# Designing a minibinder for a bacterial DUF4468 domain-containing protein

The target is a bacterial DUF4468 domain-containing protein.

Target sequence: MKGIFIVFLCLMGTSAYSYAAPSELVIDSKVKPKSYERYIRAVHKEIPASKNIKLTRFAIIEGMLNTKGIAWVFEGDGDGYILARFDYRGDTNVMRIEYDDKFVQLKYHAALGDYICENNLDDICYKNSRGYYNYIKNLRNSIKRELAKG

Starting minibinder sequence: PPPSPEGLSVDEAAETFVEWLVESFDSLSAEELAEVLSAYARVMKERGRDALIEFFDSVLVLIFPAATHLGVKFDPEKLRAVMARARERELDS

The two are predicted to dock like this:
């Protein structure tokens, strides 16, 4: 009885302090492969967003629909994030798109096949694959265009 | 024709529109679909800009499960045209 009570209190306290939110992109120069820093930024660098968080959320979802080539599918959401799925030739990439009243930021969430991240550090993906980043960059650019509409 | 969205919450109006859209998407033009979407959007817009934004958000969010779970195939370019026309008319003007 007492042990169960103590464990329950610890879990409740821990849960109250964890959030998914945009944060300043930090690229660790020691993580391999190094050669793709500009591609990492082209995907993971935070994007200035509307102070109206509902407009920002709508811009993300329209951006997913309007991505050049293959649209990204809504996979789910939670407080301050949307999961966007991209399927191509049997391989799957899921990005977590985090947002608040200041920024939008694309984070690595999950993948199958060729899109599995080589090194994932705090959901920043380091991968020796130009194509991986280019598909996600298309999503990022679409979201930027929707945000610019206001 | 879909039922009037009057008296519906934002989420109920979006659900009602998407249910109608599933049945009507292939038989109507992008302009005809956009006119119905705009009519729904105008009712939401009377409640404020945030309600209008939430309505458009809810419509798009509901379209993805309909495509996946019901096997309904929404041509992406037609869907983009429908959304763009209604958004331009009701939100961006």

All structures and outcomes described here come from computational prediction, and none from measurement.

## Contacts along the target's helix, from Leu55 to Leu65

The first candidate changes binder arginine 80 to glutamine. Arg80, in the binder's fourth helix, rests against the target's Leu65 and hydrogen-bonds to its backbone. The candidate comes out behind in the prediction, so the starting design remains the running best. Gln80 keeps both interactions and also touches the target's Asn66. The contacts therefore do not explain the loss, although arginine's reach or charge may matter.

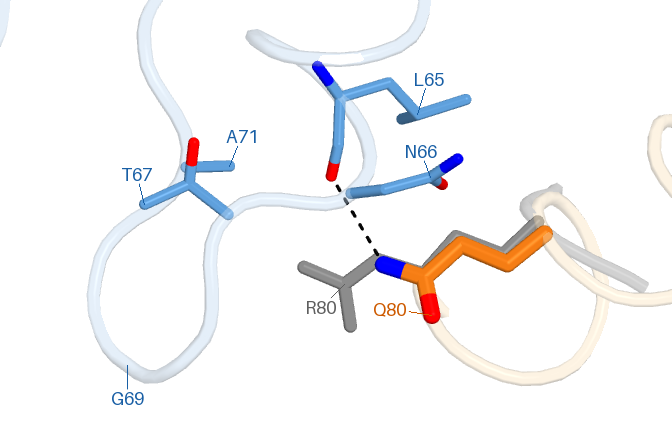
Arginine 80 to glutamine near target Leu65, Asn66 and Thr67, with the old side chain gray, the new one orange and target residues blue. These views use one predicted model apiece and draw its polar contacts as dashes; the description keeps to bonds found in a majority of the models.

Next comes arginine 49 to asparagine, in the third helix, where Arg49 only grazes the target's Leu55 and Gly150. Predicted binding is greatly reduced, and the arginine stays. The model cannot place this binder with confidence, an effect that such faint contacts do not account for. Asparagine is a poor helix former, so the cause may lie within the binder.

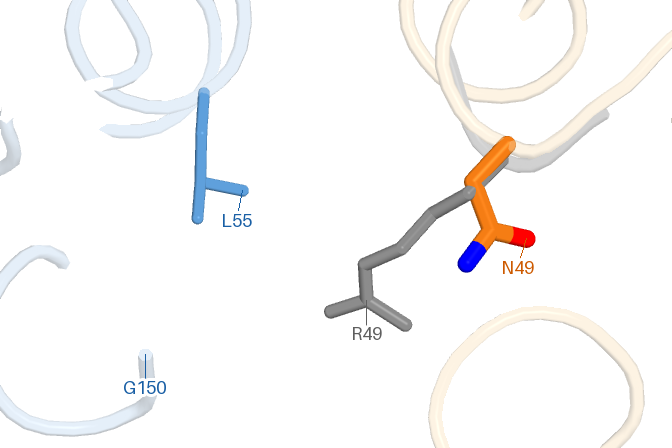
Arginine 49 to asparagine, with target Leu55 and Gly150.

Further along that helix, the replacement is phenylalanine 56 to leucine. The binder's Phe56 lies against the target's Phe58. By the model, this candidate is more likely to bind, and it becomes the running best. Leu56 still meets Phe58, while the binder's Leu60 loses its contact with that ring. A smaller hydrophobic side chain may let the helices settle together more comfortably.

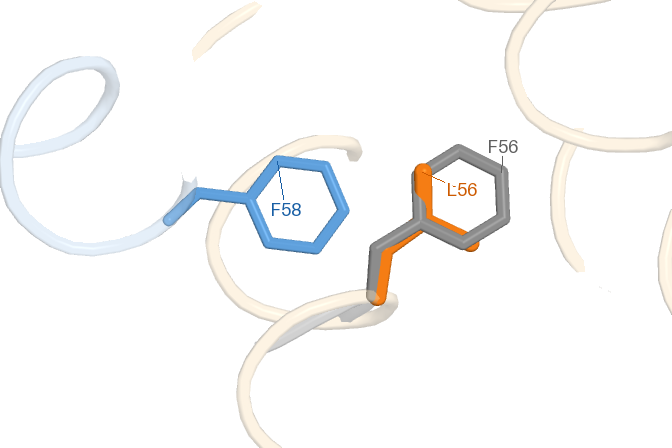
Phenylalanine 56 to leucine beside target Phe58, with the old binder superimposed on the new pose.

## The hydrophobic patch around the target's Phe74

The following candidate combines alanine 39 to serine, proline 65 to leucine and alanine 81 to glutamate, in the second, third and fourth helices respectively. None of the old residues makes a lasting contact with the target. Predicted binding is greatly improved, and all three replacements join Leu56 in the running best.

Ser39 and Glu81 have no persistent target contacts either, but the binder's new Leu65 reaches the target's Phe74. The binder's Leu60 now meets target Leu65, and its Phe64 adds target Ile61 and Met64, while its Arg87 leaves target Phe58. Exchanging proline for leucine plausibly regularizes the helix and adds hydrophobic surface, but no replacement here is tested alone, so the credit cannot be assigned.

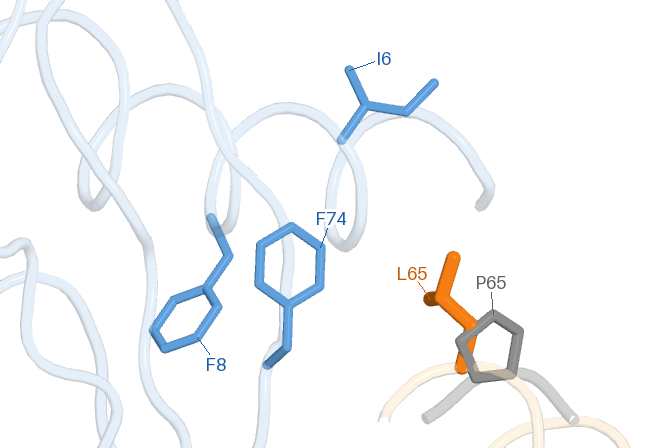
Proline 65 to leucine, with target Phe74, Ile6 and Phe8.

Three replacements in the third helix follow: arginine 49 to tyrosine, valine 61 to isoleucine and leucine 65 to glutamate. Arg49 brushes the target's Leu55, while the binder's Val61 and Leu65 both sit against target Phe74. The candidate falls far behind in the prediction and is set aside. Tyr49 lies against target Leu55, and the binder's Ile61 touches target Ile61 and Phe74, but Glu65 makes no lasting contact. Binder Asp57, Leu60 and Phe64 also stop packing against target Arg57, Leu65 and Ile70, respectively. A charge beside the hydrophobic patch is a likely cost, though the other replacements may contribute.

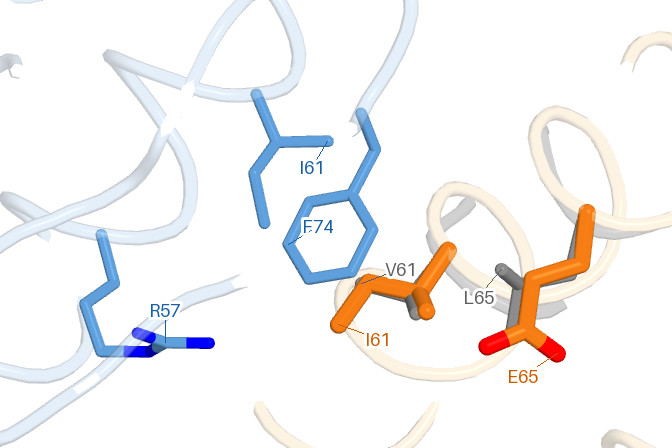
Valine 61 to isoleucine and leucine 65 to glutamate, with target Arg57, Ile61 and Phe74.

Another candidate makes the replacements serine 39 to glutamate, phenylalanine 64 to tyrosine and arginine 80 to glutamate. Ser39 has no regular partner, whereas Phe64 nestles among the target's Ile61, Met64, Leu65, Ile70, Val73 and Phe74. In the running best, Arg80 hydrogen-bonds to the backbone of target Leu65 and Thr67 and touches Asn66. This candidate is much less likely to bind, by the model, and is dropped. No reliable pose emerges. Glutamate cannot donate hydrogen bonds as arginine does, and tyrosine brings a hydroxyl to a nonpolar site, so either could be responsible, as could the added charge at position 39.

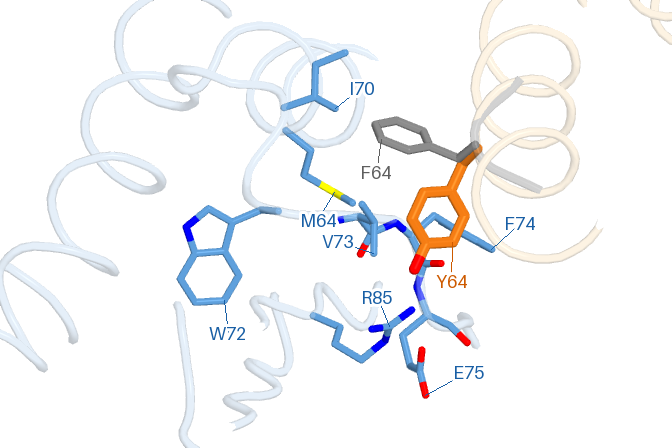
Phenylalanine 64 to tyrosine, superimposed on the earlier pose, with target Met64, Ile70, Val73 and Phe74.

## The acidic pair, target Glu62 and Glu146

Arginine 49 to lysine is now tried with leucine 79 to valine and arginine 87 to tyrosine. Arg49 skims the target's Leu55, and Leu79 rests on target Leu65. Arg87, in the fourth helix, forms salt bridges with target Glu62 and Glu146, despite lying against the similarly charged Lys149. Predicted binding is sharply reduced, leaving the running best as it is. Lys49 finds no stable partner, Val79 keeps its contact, and Tyr87 lies on target Phe58 without the salt bridges. Binder Phe64 and Pro76 also lose target Ile70, and Arg80 loses its hydrogen bond to target Thr67. The missing charge pairing is a plausible cause, but this combination cannot establish it.

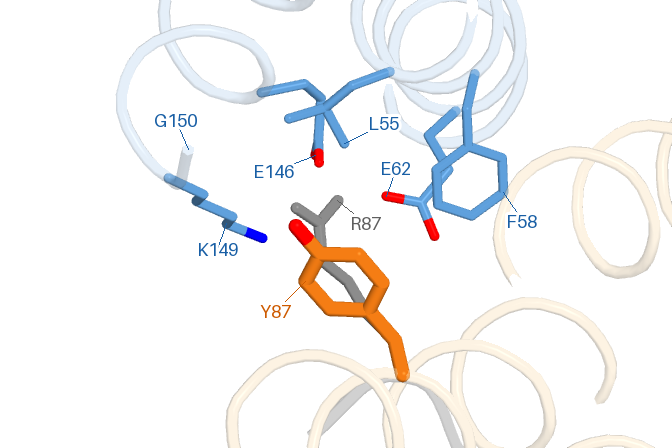
Arginine 87 to tyrosine, with target Phe58, Glu62, Glu146 and Lys149.

The next candidate carries arginine 87 to tyrosine alone, at the residue bridging those two target glutamates. It comes out far behind in the prediction, and Arg87 is retained. The model gives no dependable pose. This replacement is thus enough for a large loss, probably because a neutral ring cannot complement the acidic pair.

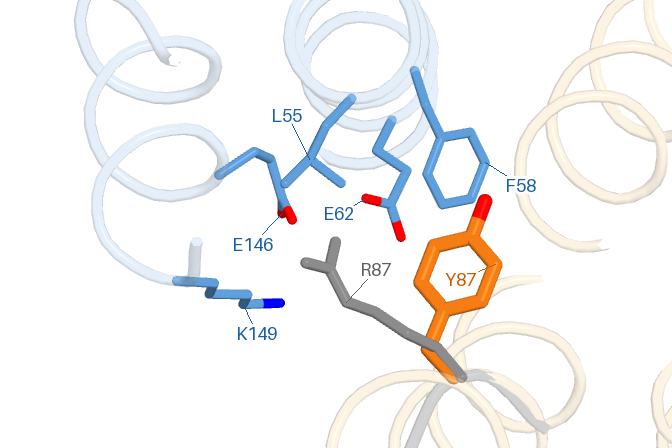
Arginine 87 to tyrosine, superimposed on the earlier pose, with target Glu62, Glu146 and Lys149.

## Nonpolar contacts from the target's Leu55 to Val73

Phenylalanine 64 to valine alters the binder residue that spans the hydrophobic patch, from target Ile61 to Phe74. The model finds this candidate far less likely to bind, so it is discarded. Its placement on the target is uncertain. Valine is hydrophobic but probably too short to fill the site, and its branched shape suits a helix poorly.

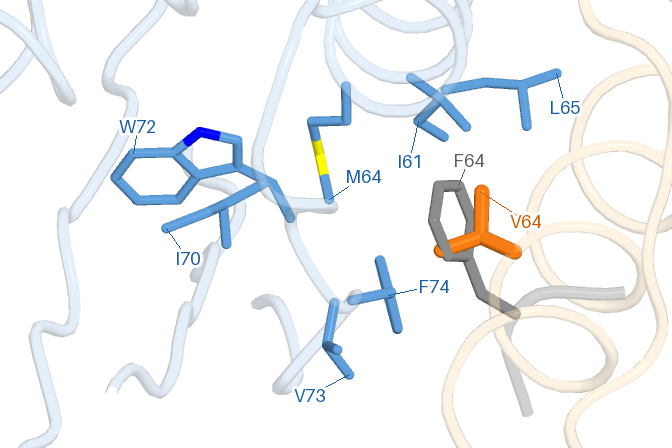
Phenylalanine 64 to valine, with target Ile61, Met64, Leu65, Ile70, Val73 and Phe74.

Earlier in the third helix, the replacement is isoleucine 53 to aspartate. Ile53 lies against the target's Lys54 and Leu55. Predicted binding is greatly reduced, and the isoleucine stays. No convincing complex forms in the model. Although a nearby lysine might seem to invite an acid, this position appears to need nonpolar contact with Leu55 and the hydrocarbon stem of Lys54.

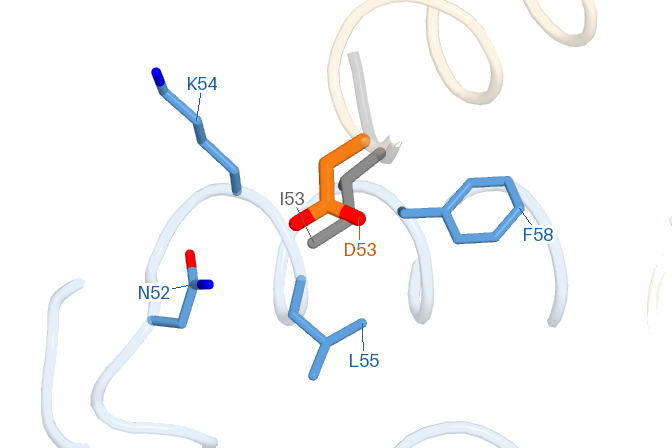
Isoleucine 53 to aspartate, superimposed on the earlier pose, with target Lys54 and Leu55.

A further candidate joins leucine 60 to phenylalanine with phenylalanine 64 to leucine and arginine 80 to glutamate. Leu60 touches the target's Phe58, Ile61, Glu62 and Leu65, next to Phe64 in the hydrophobic patch, while Arg80 holds the target backbone. It lands far behind in the prediction, and nothing is carried forward. There is no trustworthy pose to inspect. Moving the ring one helical turn may spoil the fit, but the charge reversal at position 80 is also a possible cause.

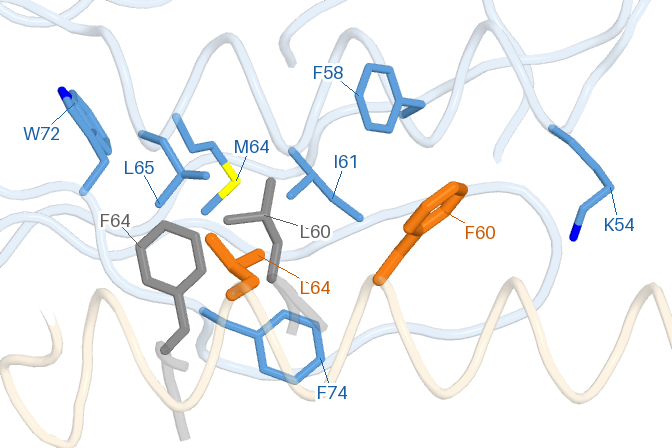
Leucine 60 to phenylalanine and phenylalanine 64 to leucine, with target Phe58, Ile61, Leu65 and Phe74.

Near the binder's C terminus, leucine 91 to isoleucine changes a residue resting on the target's Phe58. Predicted binding is essentially unchanged, and the running best keeps Leu91. Ile91 preserves that contact, suggesting that either hydrophobic shape serves. Elsewhere, binder Phe64 and Pro76 lose target Ile70, and binder Thr68 loses target Val73, at no evident cost.

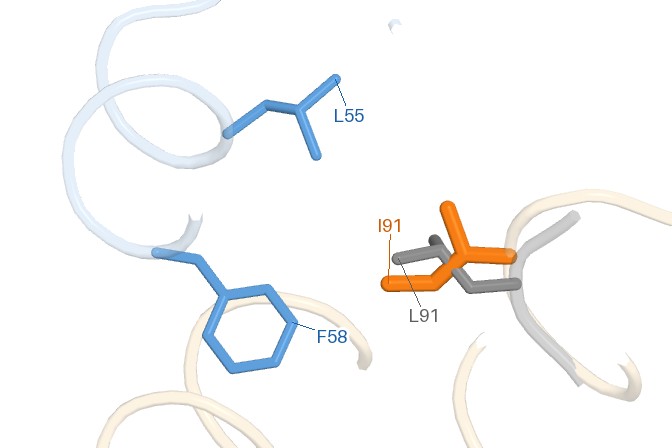
Leucine 91 to isoleucine, with target Leu55 and Phe58.

Phenylalanine 64 to tyrosine is then tested alone, at the ring enclosed by the target's hydrophobic patch. The candidate comes out behind in the prediction and is not kept. Tyr64 hydrogen-bonds to the backbone of target Leu65 and still touches Val73 and Phe74, but loses Ile61, Met64 and Ile70. Binder Thr68, Pro76 and Arg80 each lose a contact too, while Arg87 regains target Phe58. The hydroxyl seems to displace the ring, trading broad packing for a hydrogen bond. The loss is smaller than with valine, consistent with a need for bulk here.

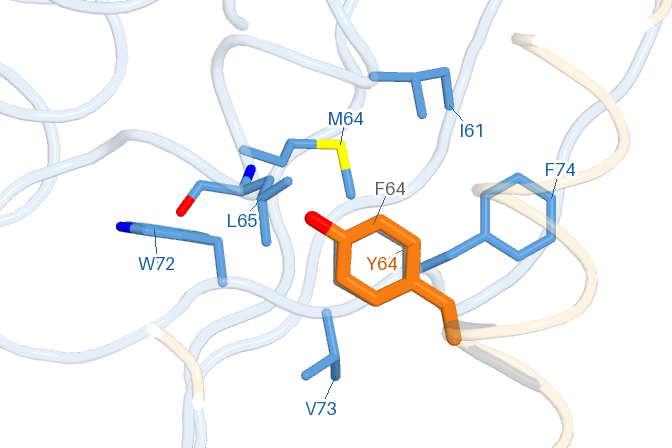
Phenylalanine 64 to tyrosine, with the old binder superimposed on the new pose, among target Ile61, Met64, Leu65, Val73 and Phe74.

## Partners of the target's Phe58 and their neighbors

One candidate groups leucine 56 to isoleucine, valine 61 to leucine and arginine 87 to lysine. Leu56 meets the target's Phe58, Val61 meets its Phe74, and Arg87 bridges its acidic pair. Binding is much less likely, by the model, and the running best stands. The model settles on no clear pose. Each replacement preserves chemical class, so shape or reach probably matters at one or more of these positions.

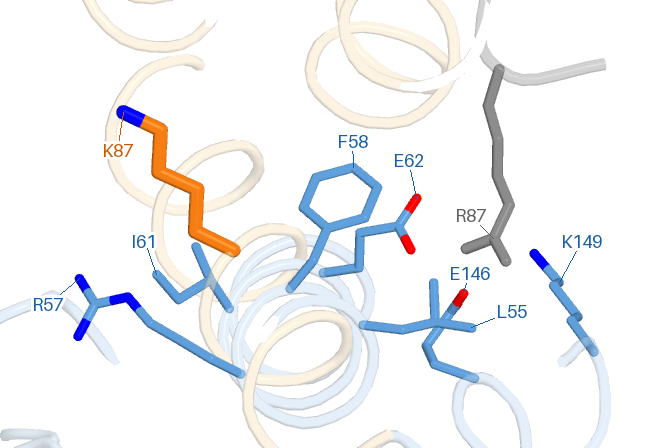
Arginine 87 to lysine, superimposed on the earlier pose, with target Phe58, Glu62, Glu146 and Lys149.

Isoleucine 53 to methionine is combined with threonine 68 to valine and leucine 91 to glutamine. The old residues touch the target's Lys54 and Leu55, its Val73, and its Phe58, respectively. Predicted binding is heavily reduced, and none of the replacements is adopted. The pose is again unreliable. A polar glutamine may suit Phe58 poorly, but its effect cannot be separated from those of the flexible methionine and the lost hydroxyl.

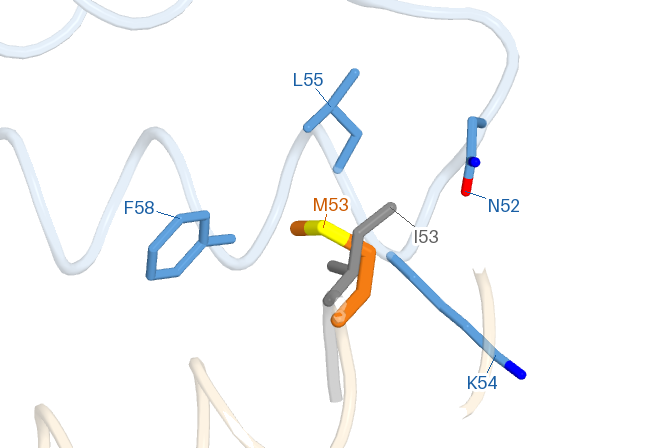
Isoleucine 53 to methionine, superimposed on the earlier pose, with target Lys54, Leu55 and Phe58.

## The interface as a whole

The best design overall carries phenylalanine 56 to leucine, alanine 39 to serine, proline 65 to leucine and alanine 81 to glutamate. It comes out far ahead of the start in the prediction, with a confidently modelled interface.

Final sequence: PPPSPEGLSVDEAAETFVEWLVESFDSLSAEELAEVLSSYARVMKERGRDALIEFLDSVLVLIFLAATHLGVKFDPEKLREVMARARERELDS

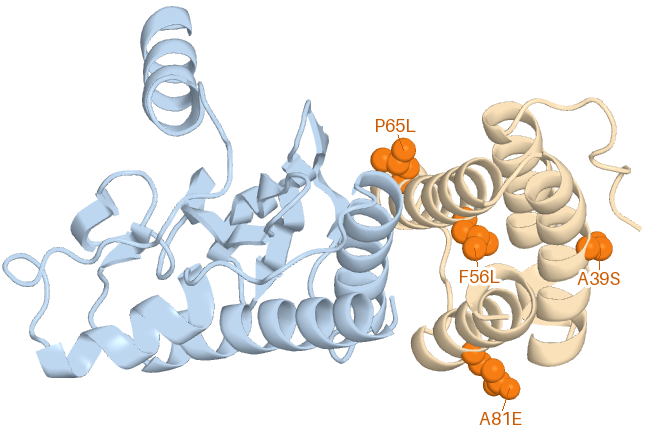
The final complex, with the target pale blue, the binder pale orange and the side chains that differ from the start as orange spheres.

The predictions favor a hydrophobic face on the binder's third helix. Phenylalanine at position 64 fills the target patch running from Ile61 to Phe74, flanked by binder Leu60, Val61 and Leu65. Leucine is preferred to phenylalanine at 56, against target Phe58, which accepts leucine or isoleucine from position 91. Isoleucine at 53 covers target Lys54 and Leu55.

Charged residues border this face. Arginine at binder position 87 pairs with target Glu62 and Glu146, and arginine at 80 holds the target backbone at Leu65 and Thr67. Binder Asp50 and Glu54 pair with target Lys54, and Asp57 with target Arg57, although these acids are never varied. Arginine is also favored at 49, for reasons the contacts leave unclear.

The predictions argue against valine or tyrosine at binder position 64, aspartate at 53, tyrosine at 87, asparagine at 49 and glutamine at 80. Glutamate at 65 or 80 also looks unfavorable, but that evidence comes only from combined replacements.